The starting design was a 112-residue nanobody directed at a STAS/SEC14 domain-containing protein from a Betaproteobacteria bacterium. All structures and binding outcomes here were computed, and none was tested by experiment.

Target sequence: MRYKFTMIHDCLRAELVGRESVDETQEFIRAVAAQAQKTRCPRILVWVRRSRPIFKVEQYRISEYFKQLAANREVRVALLADSEEVRAAHEYIEVLARQQGANVRAFREEPPALEWLKAPVLQSQEKR

Starting nanobody: EVQLVESGGGLVQAGGSLRLSCVASGIDLSGYEIAWYRQPPGNERDWVATIVDDFPLYADSVKGRFTVSRDNAKNTLYLQMNSLEPEDTATYYCWDDDSEIWGQGTLVTVSS

A model of the two together, with the target as the first chain:
């Protein structure tokens, strides 16, 4: 497993390559959270490449991360994949995120993902 | 011990339907994710469908034509295949990621 971070148009782009395990997934998520905090960037694009699908997402405690994201609603995470299985796992993550109030969405292509990440955030109106 | 046994394969005309079954033993399917894969002749195994916590997921090539479902009372996973095309010809397998166990496979042949 390897990953890298790039800042592109005020978005943090996190590329993940060769992820095979639950432990590697948890390491990556912690690295993304640390980098997002360091850069103070609320617009996160995750690109998962050549990685094994993990459909049983609670194995890496996804609900704990959803709670953090729900508490900080300006943060948005867009998910991209290069395989059907991983994209399907991301679609399931999107369903779970919506149920828990976390701003996580699955995309097929990068341009729509970036468009969504850059859209205005309406924090004060959501608390009404 | 964990075992997965597929059945329901056979020869069918294009446009027809088949229902595949995967009977599990040694695990309780209600708490597990089981996937359908297929291996076309001379090709690698491709993902087809998965059901996770009653949420179905499909490959684009089968979406709208195939339906995955589970009967917990029978500890059985189903794949309903409608509007079959010759490209659906393959050996179909069920897979349990936790135990890393494949079934023996069931052959589906779709003739034009």
């Amino acid at each position: 497993m390897r990953y890298k971070f790039t800042m592109i148009h005020d978005c943090l782009r996190a590329e993940l390559v060769g992820r095979e395990s639950v432990d590697e997934t948890q390491e990556f998520i912690r690295a993304v959270a640390a980098q997002a905090q360091k850069t103070r960037c609320p617009r996160i694009l995750v690109w998962v490449r050549r990685s094994r699908p993990i459909f049983k997402v609670e194995q890496y405690r996804i609900s704990e991360y959803f709670k953090q994201l729900a508490a900080n609603r300006e943060v948005r995470v867009a998910l991209l994949a290069d395989s059907e299985e991983v994209r399907a796992a991301h679609e399931y993550i999107e369903v779970l995120a919506r149920q828990q109030g976390a701003n996580v969405r699955a995309f097929r292509e990068e341009p729509p993902a970036l468009e969504w990440l850059k859209a205005p955030v309406l924090q004060s109106q959501e608390k009404r | 011990e964990v075992q997965l046994v597929e059945s329901g394969g056979g020869l069918v005309q294009a446009g027809g339907s088949l229902r595949l079954s995967c009977v599990a033993s040694g695990i309780d399917l209600s708490g597990y994710e089981i996937a359908w894969y297929r291996q076309p002749p001379g090709n690698e195994r491709d993902w087809v469908a998965t059901i996770v916590d009653d949420f179905p997921l499909y490959a684009d090539s089968v979406k709208g034509r195939f339906t995955v479902s589970r009967d917990n009372a029978k500890n059985t996973l189903y794949l309903q295949m409608n509007s079959l095309e010759p490209e659906d010809t393959a050996t179909y397998y069920c897979w349990d990621d936790d135990s890393e166990i494949w079934g023996q496979g069931t052959l589906v042949t779709v003739s034009s």

Numbering runs sequentially along each chain rather than following an antibody scheme. Target residues are always labelled as such, and all others are the binder's.

The nanobody sat across a target loop and a helix. E33 of CDR1, framework W47, and T50, V52 and L57 of CDR2 gathered around target F55 in the loop, while the binder's own F55 lay against target Y92 and V95 on the helix. Salt bridges joined framework D60 to target R87 and R108, and D97 and D98 of CDR3 to target R52 and K56, respectively.

## Step 1: CDR1 and CDR2

Introduced into the starting design, Y32→H, F55→V and A59→D produced a large predicted loss in binding. Y32 and A59 had only grazed the target, whereas F55 had rested on target Y92 and V95. The variant could not be placed reliably, so its contacts are unknown. Losing the aromatic ring is a plausible cause, though the substitutions were not separated.

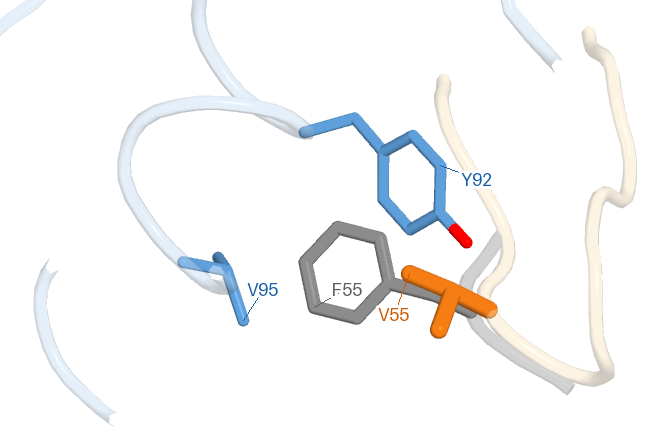
F55→V beside target Y92 and V95, with the old side chain gray, the new one orange and target residues blue. Throughout, dashed lines are the polar contacts of just the one model drawn; the text counts only contacts that most of the models share.

## Step 2: Positions 55 and 57

The predicted effect of F55→K and L57→Y on binding was negative. L57 had touched target F55, A88 and Y92, continuing the nonpolar surface formed by the binder's F55. No dependable model of the complex emerged. A charged lysine may suit that surface poorly, but the tyrosine could also have contributed.

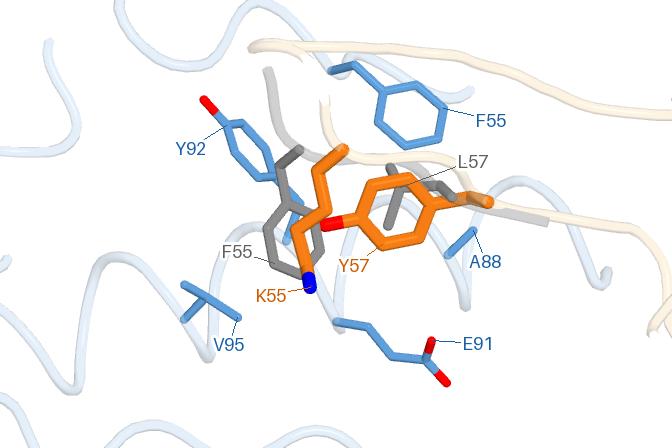
L57→Y and F55→K near target F55, A88, E91, Y92 and V95.

## Step 3: Three CDR2 side chains

With V52→I, F55→Y and L57→F present, the binder's hold was predicted to tighten, and this became the running best. Each kept its old partners and added to them: I52 reached target K56, Y55 hydrogen-bonded to target Q99, and F57 extended to target E91. Framework Y37 also gained a hydrogen bond to target E85, while W47 left target F55. Slightly larger side chains probably filled the interface better, though none can take individual credit.

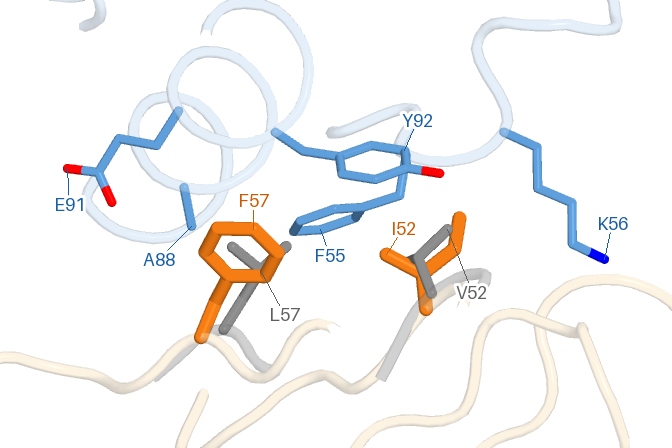
L57→F and V52→I among target F55, K56, A88, E91 and Y92.

## Step 4: Two aspartates

Carrying D53→E and D98→Y, the design was likely a poorer binder than the running best. D53 in CDR2 had hydrogen-bonded to target Y92, and D98 had paired with target K56. Both replacements merely brushed those partners. Tyrosine cannot offer a lysine the negative charge that aspartate does, which may explain the loss.

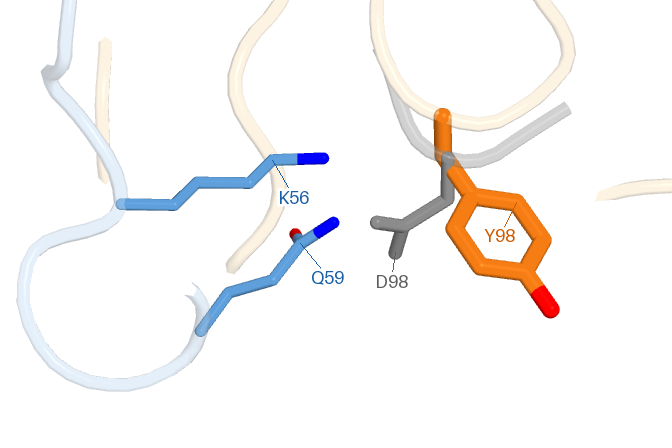
D98→Y beside target K56 and Q59.

## Step 5: Position 98

The binder bearing D98→W was predicted to engage the target far less tightly than the running best. A bulky, neutral ring replaced the salt-bridge partner of target K56, and the binding position became uncertain. This lone substitution shows that the position mattered, presumably through charge, size or both.

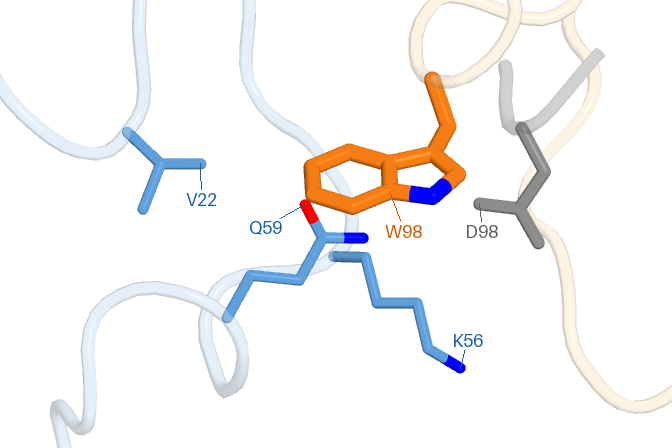
D98→W near target V22, K56 and Q59.

## Step 6: CDR2 and CDR3

Introduced into the running best, T50→L, F57→M and D98→T produced a large loss in computed binding. L50 still met target F55, but M57 lost target F55 and E91, and T98 only skimmed target K56 and Q59. The hydrogen bond from Y55 to target Q99 also disappeared. Threonine is small, so the missing charge, more than bulk, was the common thread at position 98.

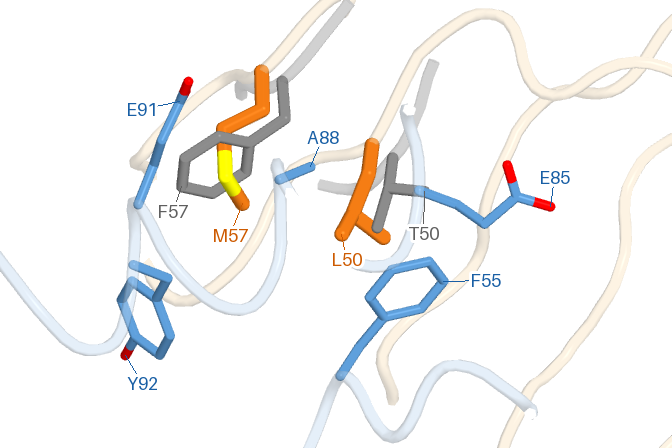
F57→M and T50→L near target F55, E85, A88, E91 and Y92.

## Step 7: Positions 32, 55 and 59

The modelled effect of Y32→G, Y55→R and A59→Y was strongly negative. Y32 and A59 had been marginal contacts, while Y55 had covered target Y92 and V95 and bonded to target Q99. The new complex was too uncertain to read. Arginine can form hydrogen bonds, but probably substitutes poorly for a ring on this nonpolar patch.

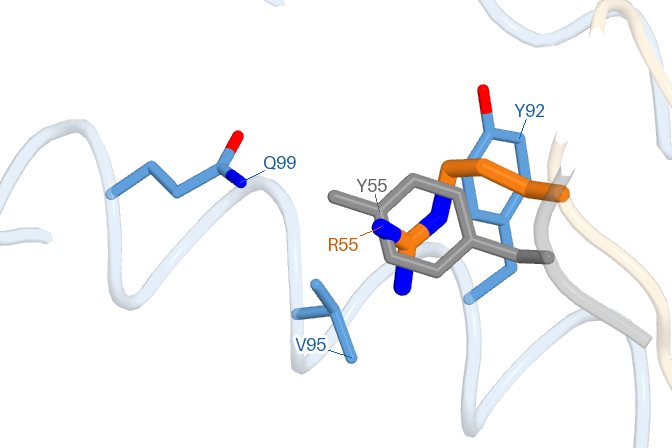
Y55→R beside target Y92, V95 and Q99.

## Step 8: Aliphatic side chains

With E33→V, Y55→L and F57→I present, the hold was expected to loosen greatly. E33 had lain against target F55 and K56, and the two rings had flanked target Y92. No trustworthy arrangement was found. Since all the replacements were hydrophobic, the result suggests that shape mattered as well as nonpolar character.

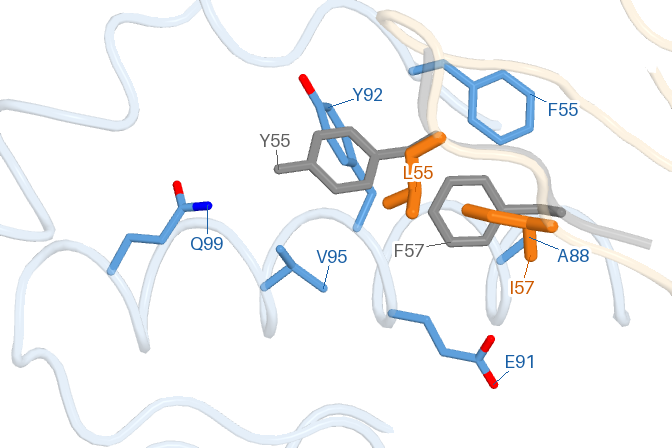
F57→I and Y55→L near target F55, A88, E91, Y92, V95 and Q99.

## Step 9: Positions 33 and 97

E33→A and D97→N gave what was likely a better binder, and both were carried forward. A33 kept contact with target F55, gave up target K56, and removed a negative charge from beside target E85. N97 surrendered the salt bridge to target R52 and only lightly touched that residue and target P53, while F57 slipped off target F55. Relief of charge repulsion may have outweighed these losses, but neither substitution was tested alone.

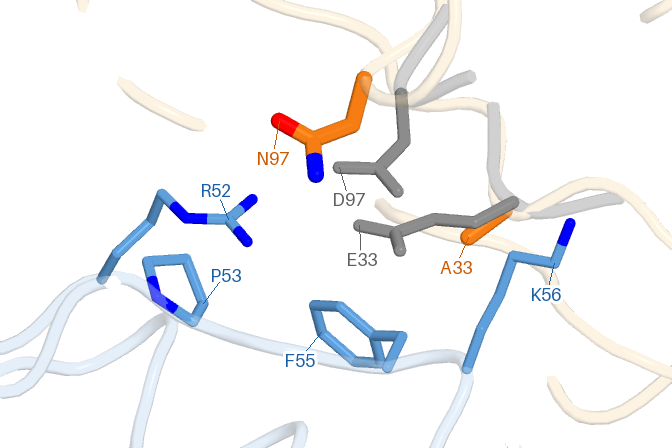
E33→A and D97→N beside target R52, P53, F55 and K56.

## Step 10: Positions 52, 53 and 97

The binder bearing I52→V, D53→Y and N97→A was predicted to engage the target less tightly than the running best. V52 no longer reached target K56, although Y32 now leaned on it. Y53 hydrogen-bonded to target E58 where D53 had bonded to target Y92, and A97 scarcely met target R52. These mixed changes point to no single cause.

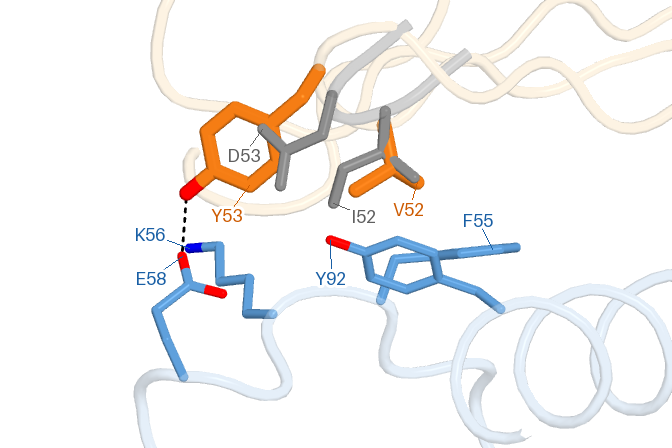
I52→V and D53→Y near target F55, K56, E58 and Y92.

## Step 11: Position 50

Introduced into the running best, T50→V produced a predicted gain in binding and was kept. Both residues touched target F55, but valine has a methyl in place of threonine's hydroxyl, which probably suits an aromatic neighbour better. Leucine, also nonpolar, had been tried only alongside other changes. Elsewhere, W95 of CDR3 met target P53, and D53 settled against target Y92, though near the like-charged target E58. Y37 lost its bond to target E85, and I52 left target K56.

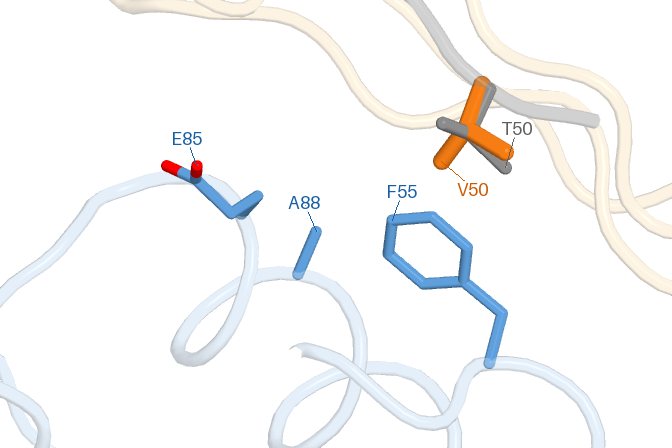
T50→V beside target F55, E85 and A88.

## Step 12: Positions 32, 53 and 56

The predicted effect of Y32→E, D53→E and P56→T was neutral, so the running best stood. E32 turned a glancing contact with target K56 into a salt bridge, while E53 lost target Y92 and stayed near target E58. Position 56 had no lasting contact either way. Gains and losses may have cancelled, or each may have mattered little.

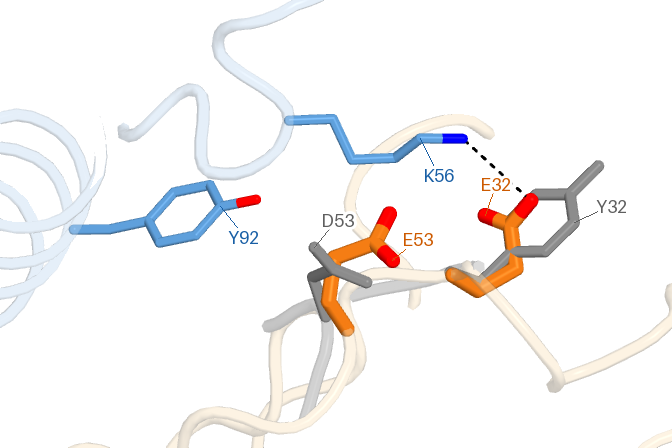
D53→E and Y32→E near target K56 and Y92.

## Step 13: Positions 55 and 97

With Y55→S and N97→K present, the hold was predicted to loosen sharply. In the running best, N97 now hydrogen-bonded through its backbone to target R52, bonded to the backbone of target P53 and F55, and rested against target F55. The variant could not be positioned with confidence. Serine lacks the ring that covered target Y92 and V95, and lysine brings positive charge toward target R52 and K56, so either could be responsible.

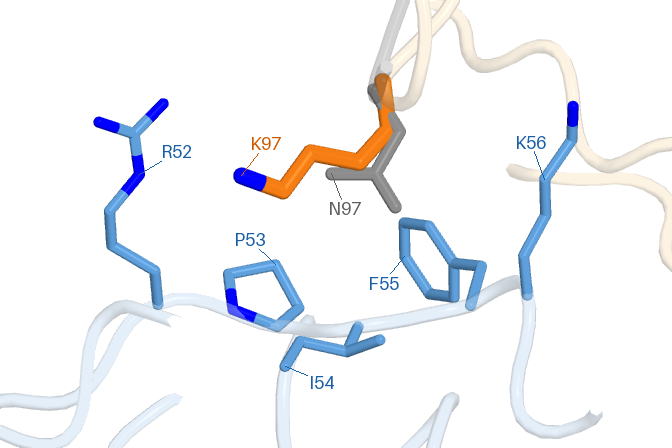
N97→K beside target R52, P53, I54, F55 and K56.

## Step 14: Positions 31 and 55

G31→F and Y55→D gave what was likely a much poorer binder than the running best. G31 in CDR1 had made a backbone hydrogen bond to target K56, which F31 only grazed. D55 retained target Y92 but lost target V95 and Q99, and N97 lost its bond to the backbone of target F55. A short, charged side chain apparently covered the helix poorly, though F31 may share the blame.

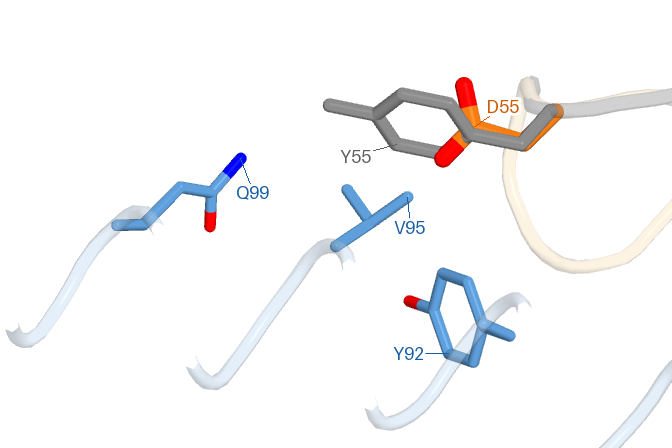
Y55→D beside target Y92, V95 and Q99.

## Step 15: Two glutamates

The binder bearing Y32→E and D53→E was predicted to engage the target about as tightly as the running best, which stayed in place. This time E32 only brushed target K56, so its earlier salt bridge looks unreliable. E53 again lost target Y92 without evident cost, which suggests that D98→Y drove the loss in step 4.

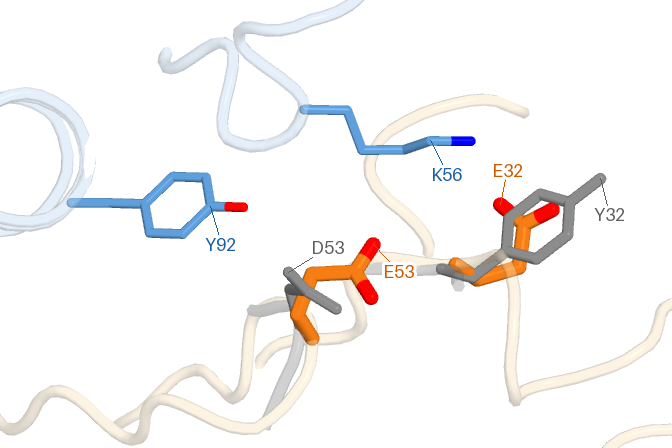
D53→E and Y32→E with target K56 and Y92.

## Step 16: Positions 32 and 56

Introduced into the running best, Y32→E and P56→T produced no net change in predicted binding and were not kept. Glutamate, like tyrosine, skimmed target K56, and neither proline nor threonine held a target contact. D53 eased away from target Y92, apparently at little cost.

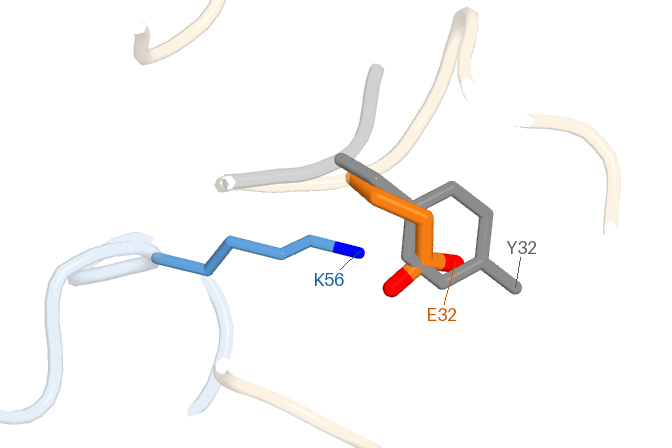
Y32→E beside target K56.

## Step 17: CDR1 and CDR3

The computed effect of L29→V, Y32→E and S99→N was neutral, leaving the running best unchanged. Positions 29 and 99 made no persistent target contact before or after, and E32 remained at the fringe of target K56. These side chains seemed too peripheral to matter much.

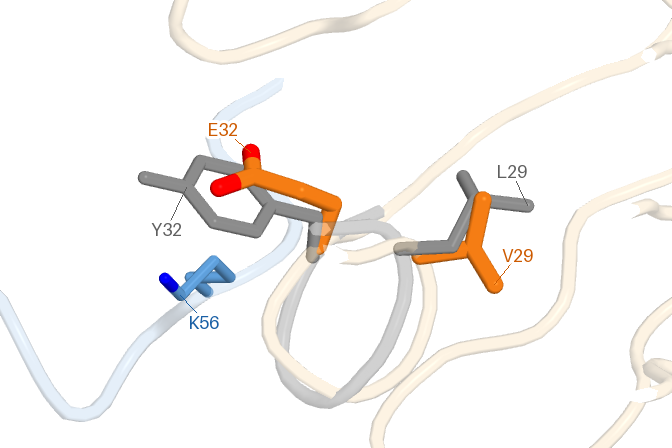
Y32→E and L29→V, shown with target K56.

## The final design and the target's preferences

The best design overall came from step 11 and carried E33→A, T50→V, V52→I, F55→Y, L57→F and D97→N. It was predicted to bind far better than the start, with a confidently modelled interface.

Final nanobody: EVQLVESGGGLVQAGGSLRLSCVASGIDLSGYAIAWYRQPPGNERDWVAVIIDDYPFYADSVKGRFTVSRDNAKNTLYLQMNSLEPEDTATYYCWDNDSEIWGQGTLVTVSS

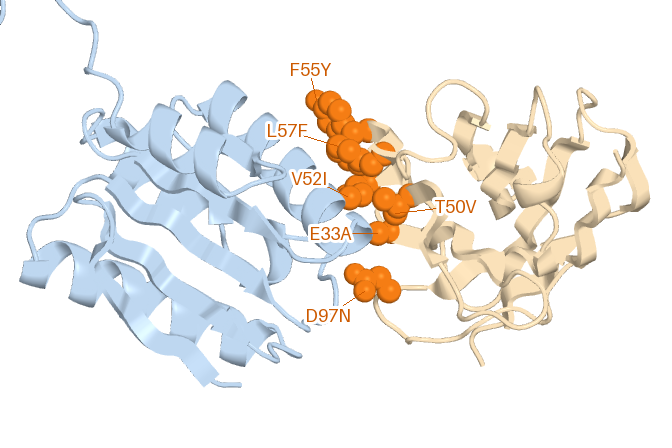
The final complex, with the target pale blue, the binder pale orange and the side chains that differ from the start as orange spheres.

The predictions favor compact nonpolar residues around target F55, namely A33, V50 and I52, and aromatic rings along the target helix: Y55 against target Y92, V95 and Q99, and F57 against target A88, E91 and Y92. Of the substitutions kept, only T50→V was tested alone.

Along the target loop, they favor a neutral N97 that bonds to the backbone, and an acidic D98 that pairs with target K56 and hydrogen-bonds to target Q59. G31 and E100 also met target K56 and R52, respectively. Framework W47 and D60 held the other side, around target E84 to A88 and R108, but were never varied.

Positions 29, 32, 53, 56 and 99 tolerated at least some changes. The changes to avoid are removing the acid at 98 or the ring at 55, since every variant that did either was predicted to bind worse. More tentatively, the predictions also disfavor an acid at 33, near target E85, and a positive charge at 97.